The target is D,D-heptose 1,7-bisphosphate phosphatase from Lachnospiraceae.

Target sequence: MQKQEKQRAVFLDRDGTINVEKDYLYQISDFEYMDGALEGLKELSDMGYLLVVITNQSGIARGYYKEQDYLNLEKWMCEDLRSKGIPIARCYFCPHLPDGMIPEYSIVCECRKPKTGMYWKAAKELGLDMDKCFAVGDKPRDLSICKESGVTGLLLSDNSKEARGRTIYEDSEYIICRNWNEIIHYIKSGSAI

Starting minibinder sequence: MEKEYTEKQKRKIMGDELFDYYLEKYKREVAEKFGNGLDIDEAYDLENEGMNKQVRKYIKENQ

Structure prediction before any mutation:
């Protein structure tokens, strides 16, 4: 029988990384992939990485949309990506905000980024070797897992000043990538462009 | 790692007047440091981190 082999993953923020940020996006008709995202995700999948979405969805706690709205969009996105040869292994989301409008979701939790609960849940459920994983996001909160694991963080930003301005609560070194091509280049070679 | 509180809890602990004073202080500090470069959730998280720290300090000093 096959022995349990630990897996490697790329942890992915959704808004501003996979899709264009449109502030509390919940409708399929508003969903637009980031330039280069489809090609980059396909390449990561072809290299043998599990693609794992880790997303804060505070719009649920704020009452801007319902949890089911998020789940419908998630299902559509995963089906669309799969039809393009890009299987998403698992999606994790946090619907919480401590001071939200919807009481059920207005709690202090362990999953809202920059907390790392969703990453560790994924690591356990998917059998991940975190030393072989990457995290990709457009905000420092998407890279907090790097402070307590061997995960390598890549910040998708066309403006390094945004990354620099967030050091007050982020101590992790980030690899700054201006676009998806640079993300893929780094993951393939271990070197920034 | 350290205990966090909702706004309702913070107001119950330190009172509304002191809460409003510190919240305005942290909002100003975040705005001065980052300008308009943060989204609403980023600004909230930074302000809330400061407020949680302030509440922990208040509790320790008023034991």
């Amino acid at each position: 029988m096959q022995k349990q082999e630990k897996q490697r993953a790329v942890f992915l923020d959704r808004d501003g990384t996979i899709n264009v940020e449109k502030d509390y996006l919940y409708q399929i008709s508003d969903f637009e992939y980031m330039d280069g995202a489809l090609e980059g995700l396909k390449e990561l999948s072809d290299m043998g990485y599990l693609l794992v979405v880790i997303t804060n969805q505070s719009g649920i706690a704020r009452g801007y949309y319902k949890e089911q709205d998020y789940l419908n969009l998630e299902k559509w996105m995963c089906e669309d990506l799969r039809s393009k040869g890009i299987p998403i292994a698992r999606c994790y989301f946090c619907p919480h905000l401590p001071d939200g409008m919807i009481p059920e979701y207005s709690i202090v939790c362990e999953c809202r980024k920059p907390k790392t609960g969703m990453y560790w849940k994924a690591a356990k459920e998917l059998g991940l070797d975190m030393d072989k994983c990457f995290a990709v996001g457009d905000k420092p909160r998407d890279l907090s897992i790097c402070k307590e694991s061997g995960v390598t963080g890549l910040l998708l930003s066309d403006n390094s000043k945004e990354a620099r301005g967030r050091t007050i609560y982020e101590d992790s070194e980030y690899i700054i990538c201006r676009n998806w091509n640079e993300i893929i280049h780094y993951i393939k070679s271990g070197s920034a462009i | 790692m350290e205990k966090e509180y909702t706004e309702k809890q913070k107001r119950k602990i330190m009172g509304d007047e002191l809460f409003d004073y510190y919240l305005e202080k942290y909002k100003r500090e975040v705005a001065e440091k980052f300008g308009n470069g943060l989204d609403i959730d980023e600004a909230y998280d930074l302000e809330n981190e400061g407020m949680n720290k302030q509440v922990r300090k208040y509790i320790k000093e008023n034991q």

Every structure and outcome here is a computed prediction, with nothing measured in the laboratory.

## Variant 1: N36→L + Y44→F

For the N36→L + Y44→F variant, predicted binding strength shrinks sharply. The binder's N36 is a loop residue without steady target contact, while its Y44, in helix 3, lies against target L97, P98 and D99 and hydrogen-bonds to D99. Phenylalanine lacks the hydroxyl for that bond, but the variant cannot be placed reliably, and the two effects cannot be separated.

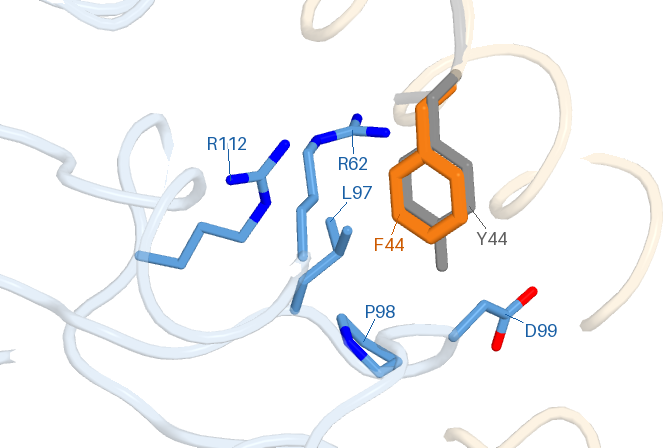
Y44→F near target L97, P98 and D99, with the old side chain gray, the new one orange and target residues blue. Dashes in these pictures mark polar contacts in a single prediction; only those that persist from model to model count as bonds in the text.

## Variant 2: I40→K + Y44→F

I40→K + Y44→F is predicted to render the binder much more potent. In helix 3, I40 only grazes target Y24 and R62; lysine rests against both and hydrogen-bonds to target Y64, despite sharing R62's positive charge. F44 keeps the tyrosine's packing without its hydrogen bond.

Elsewhere, binder T6 meets target I107, and binder E7 gains packing on target D99 and a backbone hydrogen bond with P98. Neither substitution can take sole credit, and the pair becomes the working design.

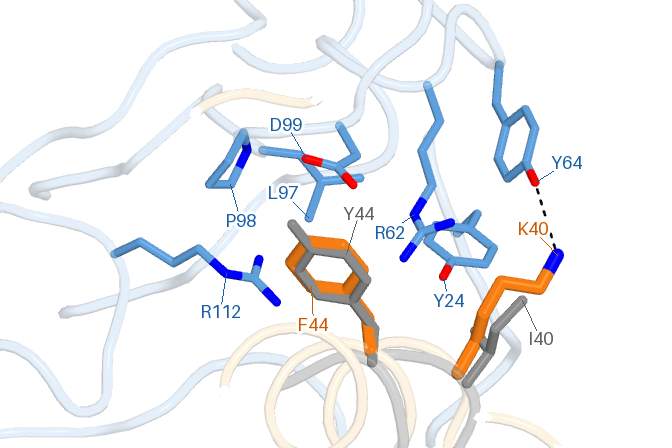
I40→K + Y44→F with target Y24, R62, Y64, L97, P98 and D99.

## Variant 3: G50→A

G50→A makes essentially no difference to predicted complex formation. Alanine generally suits a helix better than glycine, but neither makes steady target contact at this helix 3 position. The working design keeps G50.

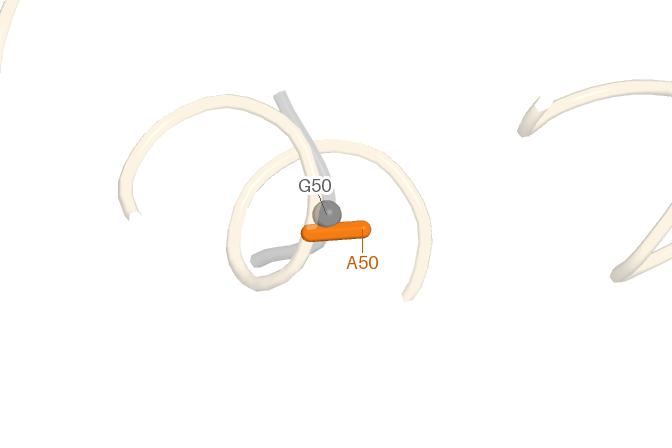
G50→A, with no target residue close enough to draw.

## Variant 4: N36→L + E42→D

N36→L + E42→D is strongly unfavorable for predicted binding. Binder E42, in helix 3, lies along target K139 and forms a salt bridge with it. Aspartate keeps the charge but may fall short of the lysine. With no dependable pose and the loop also changed, that remains conjecture. The pair is dropped.

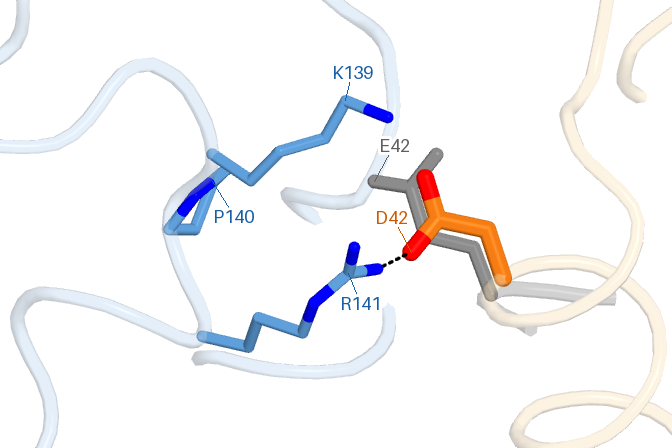
E42→D beside target K139, P140 and R141.

## Variant 5: N36→L + N48→W

With N36→L + N48→W, the binder's hold is expected to loosen greatly. Position 36 still makes no steady contact. In helix 3, tryptophan packs against target P98 and V108, where asparagine only brushes P98 and D99. However, binder T6 leaves target I107, and E7 loses its backbone hydrogen bonds to P98 and D99. The bulky ring may displace that segment, though L36 could also contribute. Neither is kept.

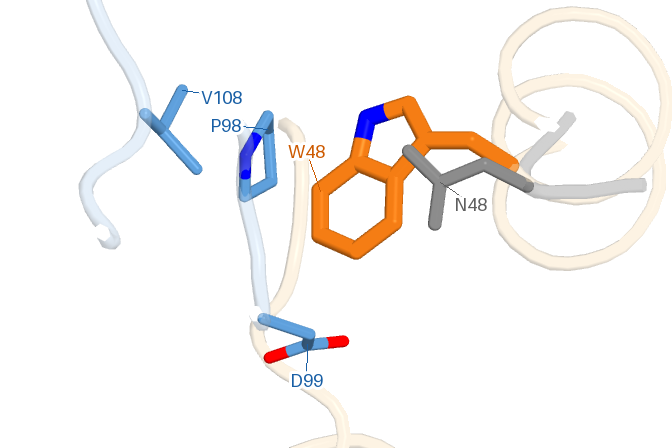
N48→W beside target P98, D99 and V108.

## Variant 6: E7→R + D45→R

Relative to the working design, E7→R + D45→R makes a far poorer predicted binder, with no reliable placement. E7, in helix 1, holds target P98 and D99 through backbone hydrogen bonds; D45, in helix 3, forms a salt bridge with target R112. Arginine at 7 could in principle attract D99, whereas at 45 it would face another positive charge. Both are discarded.

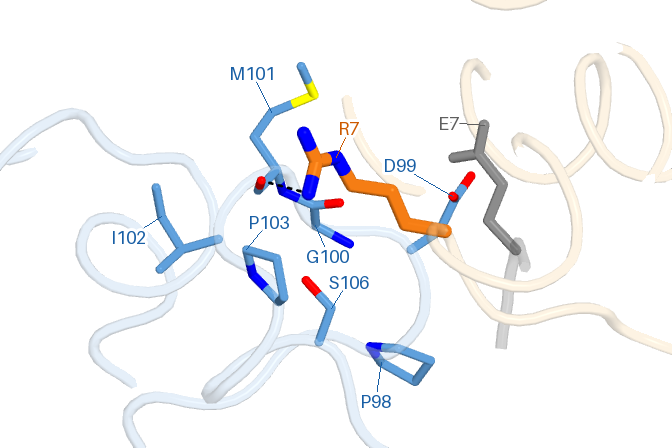
E7→R beside the target loop containing P98 and D99.

## Variant 7: N36→L

With N36→L alone, predicted binding strength shrinks. Neither residue steadily touches the target, so contacts do not explain the loss; asparagine may better support the binder's loop shape. This penalty may contribute to variants 1, 4 and 5, whose losses are larger. N36 stays.

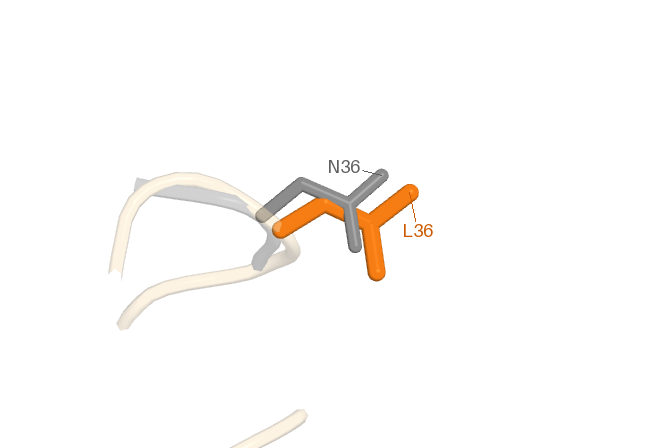
N36→L, with no target residue near enough to show.

## Variant 8: F34→Y + D39→S

F34→Y + D39→S is expected to leave the binder much less potent. F34, in helix 2, rests against target R166, and the loop residue D39 forms salt bridges with target K139 and R141. Serine cannot supply that charge, a plausible cause, but the added tyrosine hydroxyl is not tested separately. No convincing pose emerges, and neither is retained.

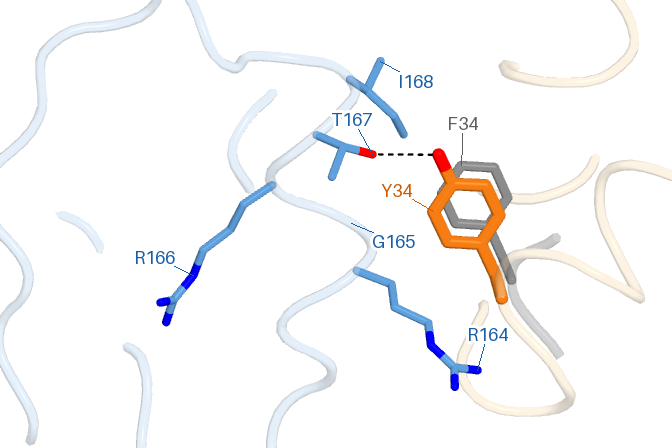
F34→Y near target R166 and I168.

## Variant 9: E7→Y + E17→K

The predicted consequence of E7→Y + E17→K is a large loss in complex formation. Tyrosine still touches target D99, but the backbone hydrogen bonds to P98 and D99 disappear, as does binder K10's salt bridge with D99. Position 17, in helix 2, has no steady contact either way, which points toward position 7 without proving it. Both are set aside.

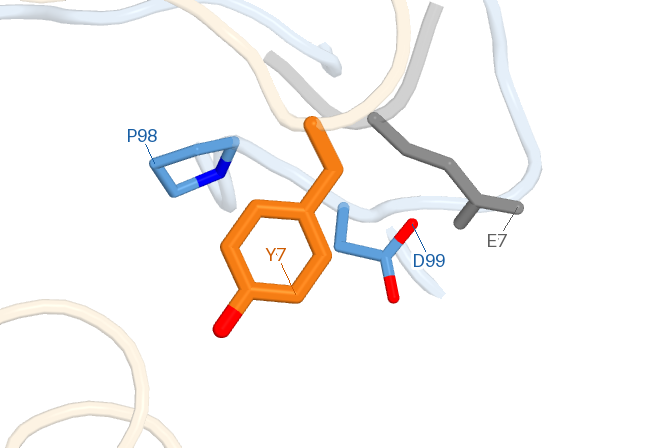
E7→Y beside target P98 and D99.

## Variant 10: K40→D

K40→D is favorable for predicted binding. Aspartate gives up the lysine's hydrogen bond to target Y64 and its packing on R62, but stays against Y24 and now hydrogen-bonds to it. Removing a positive charge beside R62 probably helps as well. D40 joins F44 in the working design.

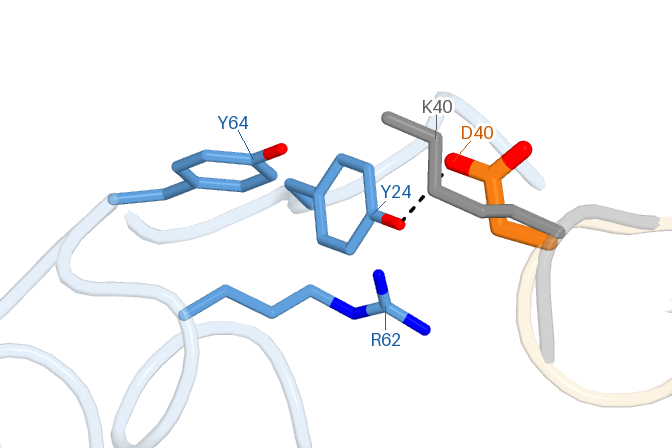
K40→D with target Y24, R62 and Y64.

## Variant 11: D45→E

Once D45→E is present, the modelled hold on the target loosens greatly. The salt bridge to target R112 survives, but binder D41 no longer packs against that arginine. One extra methylene may disturb how the two acids share R112, suggesting that length matters alongside charge. D45 is retained.

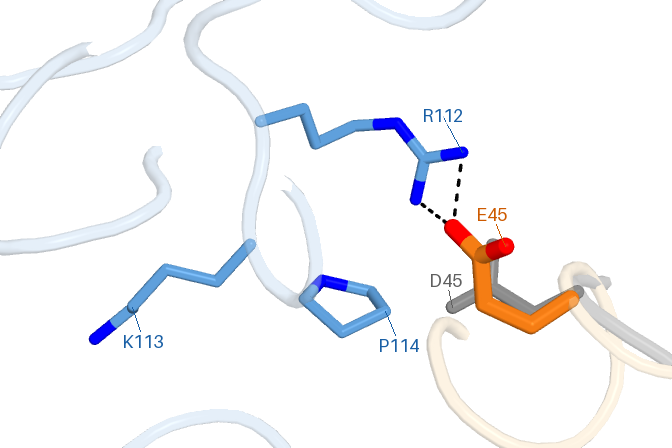
D45→E beside target R112, K113 and P114.

## Variant 12: D39→E + D45→K

D39→E + D45→K makes a far poorer predicted binder than the working design, with no trustworthy pose. Glutamate lengthens the acid that bridges target K139 and R141, while lysine turns the partner of target R112 into a like charge. The reversal is the likelier culprit, though neither change is isolated. Both are dropped.

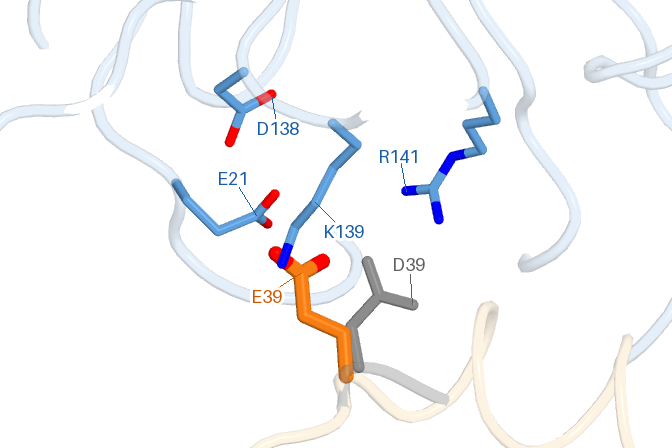
D39→E near target K139 and R141, with the variant laid onto the earlier design's pose.

## Variant 13: E7→L + F44→H

For E7→L + F44→H, predicted binding strength falls steeply. Leucine preserves the backbone hydrogen bonds and removes a negative charge near target D99. Histidine still packs against target L97, P98 and D99 and adds a hydrogen bond to the D99 backbone. These seemingly benign contacts do not account for the loss. The working design stands.

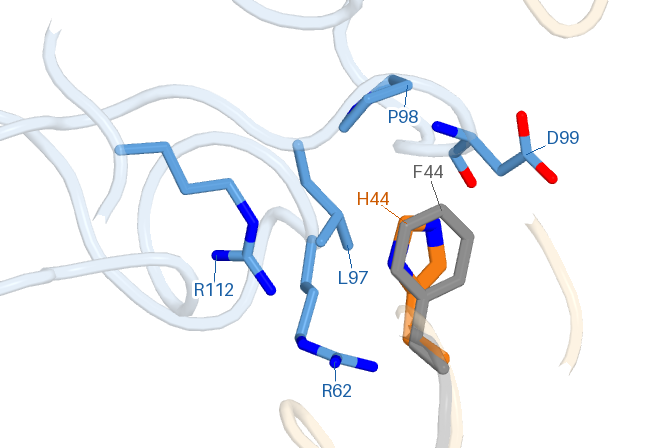
F44→H beside target L97, P98 and D99.

## Variant 14: E42→K

E42→K is predicted to render the binder far less potent, and no dependable pose remains. Lysine replaces the acid paired with target K139, so attraction presumably becomes repulsion. As a lone substitution, this is direct support for keeping E42.

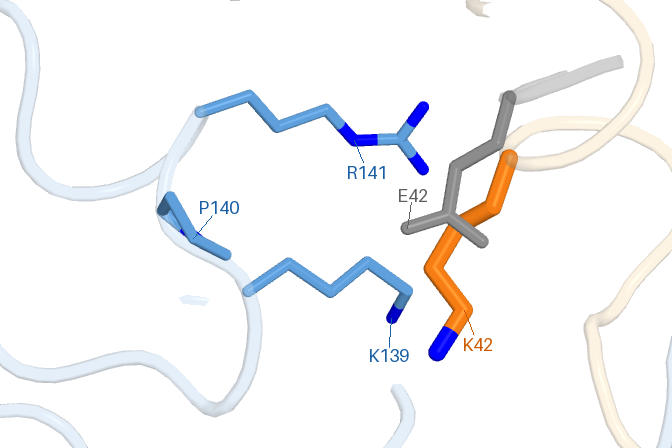
E42→K near target K139, P140 and R141.

## Variant 15: E4→R + D40→N

E4→R + D40→N brings a large predicted loss in complex formation. E4, in the binder's opening loop, rests on target V108 and forms a salt bridge with K115, which arginine would be expected to repel. Asparagine neutralizes D40 but could still hydrogen-bond to target Y24. The placement is uncertain and the effects inseparable, so neither goes forward.

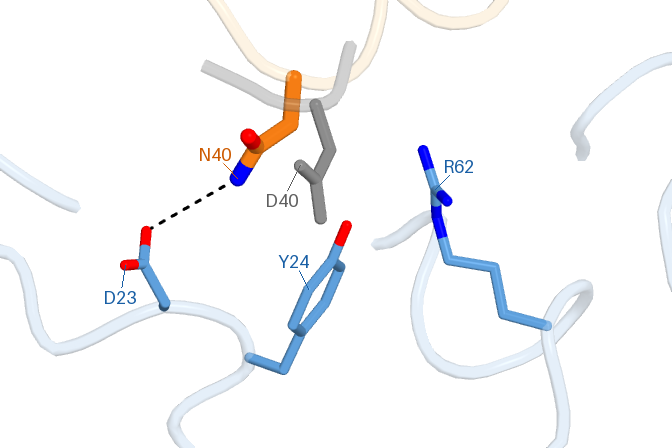
D40→N near target D23, Y24 and R62.

## Variant 16: D40→L + D45→G

D40→L + D45→G is highly unfavorable for predicted binding and yields no reliable pose. Leucine's side chain cannot hydrogen-bond to target Y24, while glycine cannot pair with target R112 and may weaken helix 3. Either could matter, and both aspartates stay.

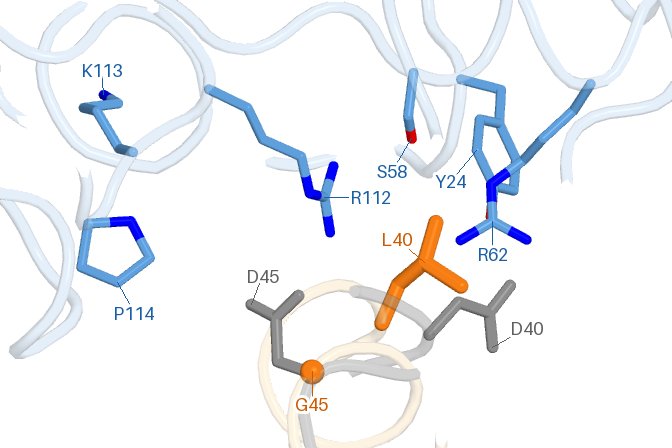
D40→L + D45→G near target Y24, R62 and R112, with the variant laid onto the earlier design's pose.

## Variant 17: E7→M

With E7→M in place, the binder's hold is expected to loosen greatly. Methionine still touches target D99, but the backbone hydrogen bonds to P98 and D99 vanish. Binder T6, K10 and D40 also lose their packing on target I107, salt bridge with D99 and packing on Y24, respectively. Despite its like charge beside D99, glutamate may help position this part of the binder, and it is kept.

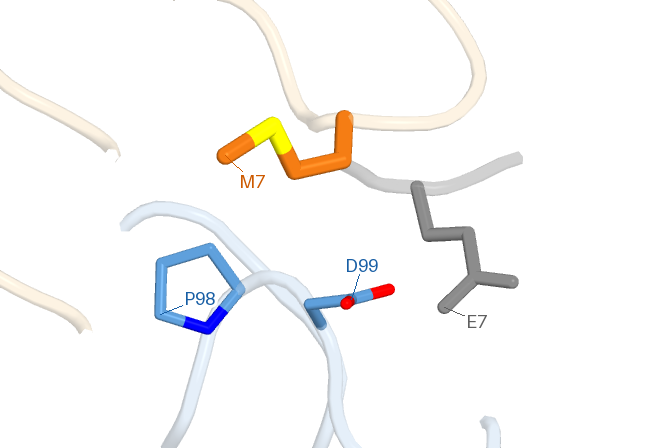
E7→M beside target P98 and D99.

## What the target wants

The best design is variant 10, which carries I40→D + Y44→F. It has a confidently modelled interface and is predicted to bind far better than the starting design.

Final sequence: MEKEYTEKQKRKIMGDELFDYYLEKYKREVAEKFGNGLDDDEAFDLENEGMNKQVRKYIKENQ

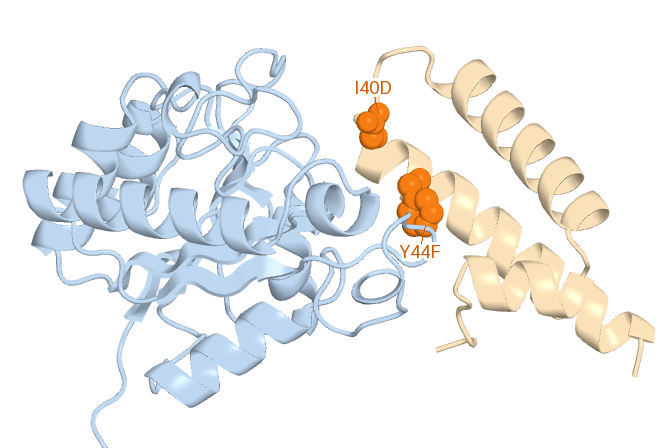
The final complex, with the target pale blue, the binder pale orange and side chains that differ from the start as orange spheres.

The predictions favor an acidic loop and helix 3 facing the target's basic residues. Binder D39 bridges target K139 and R141, E42 pairs with K139, and D45 with R112. Binder D41, never varied, bridges target R62 and R112 and hydrogen-bonds to S58. At position 40, aspartate hydrogen-bonded to target Y24 is preferred over lysine. At 44, phenylalanine suits the target's L97–D99 loop, although its advantage over tyrosine is not isolated.

The binder's N-terminal segment supplies a second foothold: E4 pairs with target K115, T6 rests on I107, E7 makes backbone hydrogen bonds to P98 and D99, and K10 pairs with D99. Every variant replacing E7 fares much worse in the predictions.

The predictions argue against reversing the interface acids' charges, lengthening D45, or placing leucine at 36 even though it lacks steady target contact. They also favor preserving both footholds over adding local contacts, since extra packing at 48 and an extra hydrogen bond at 44 each appear in variants with much weaker predicted binding.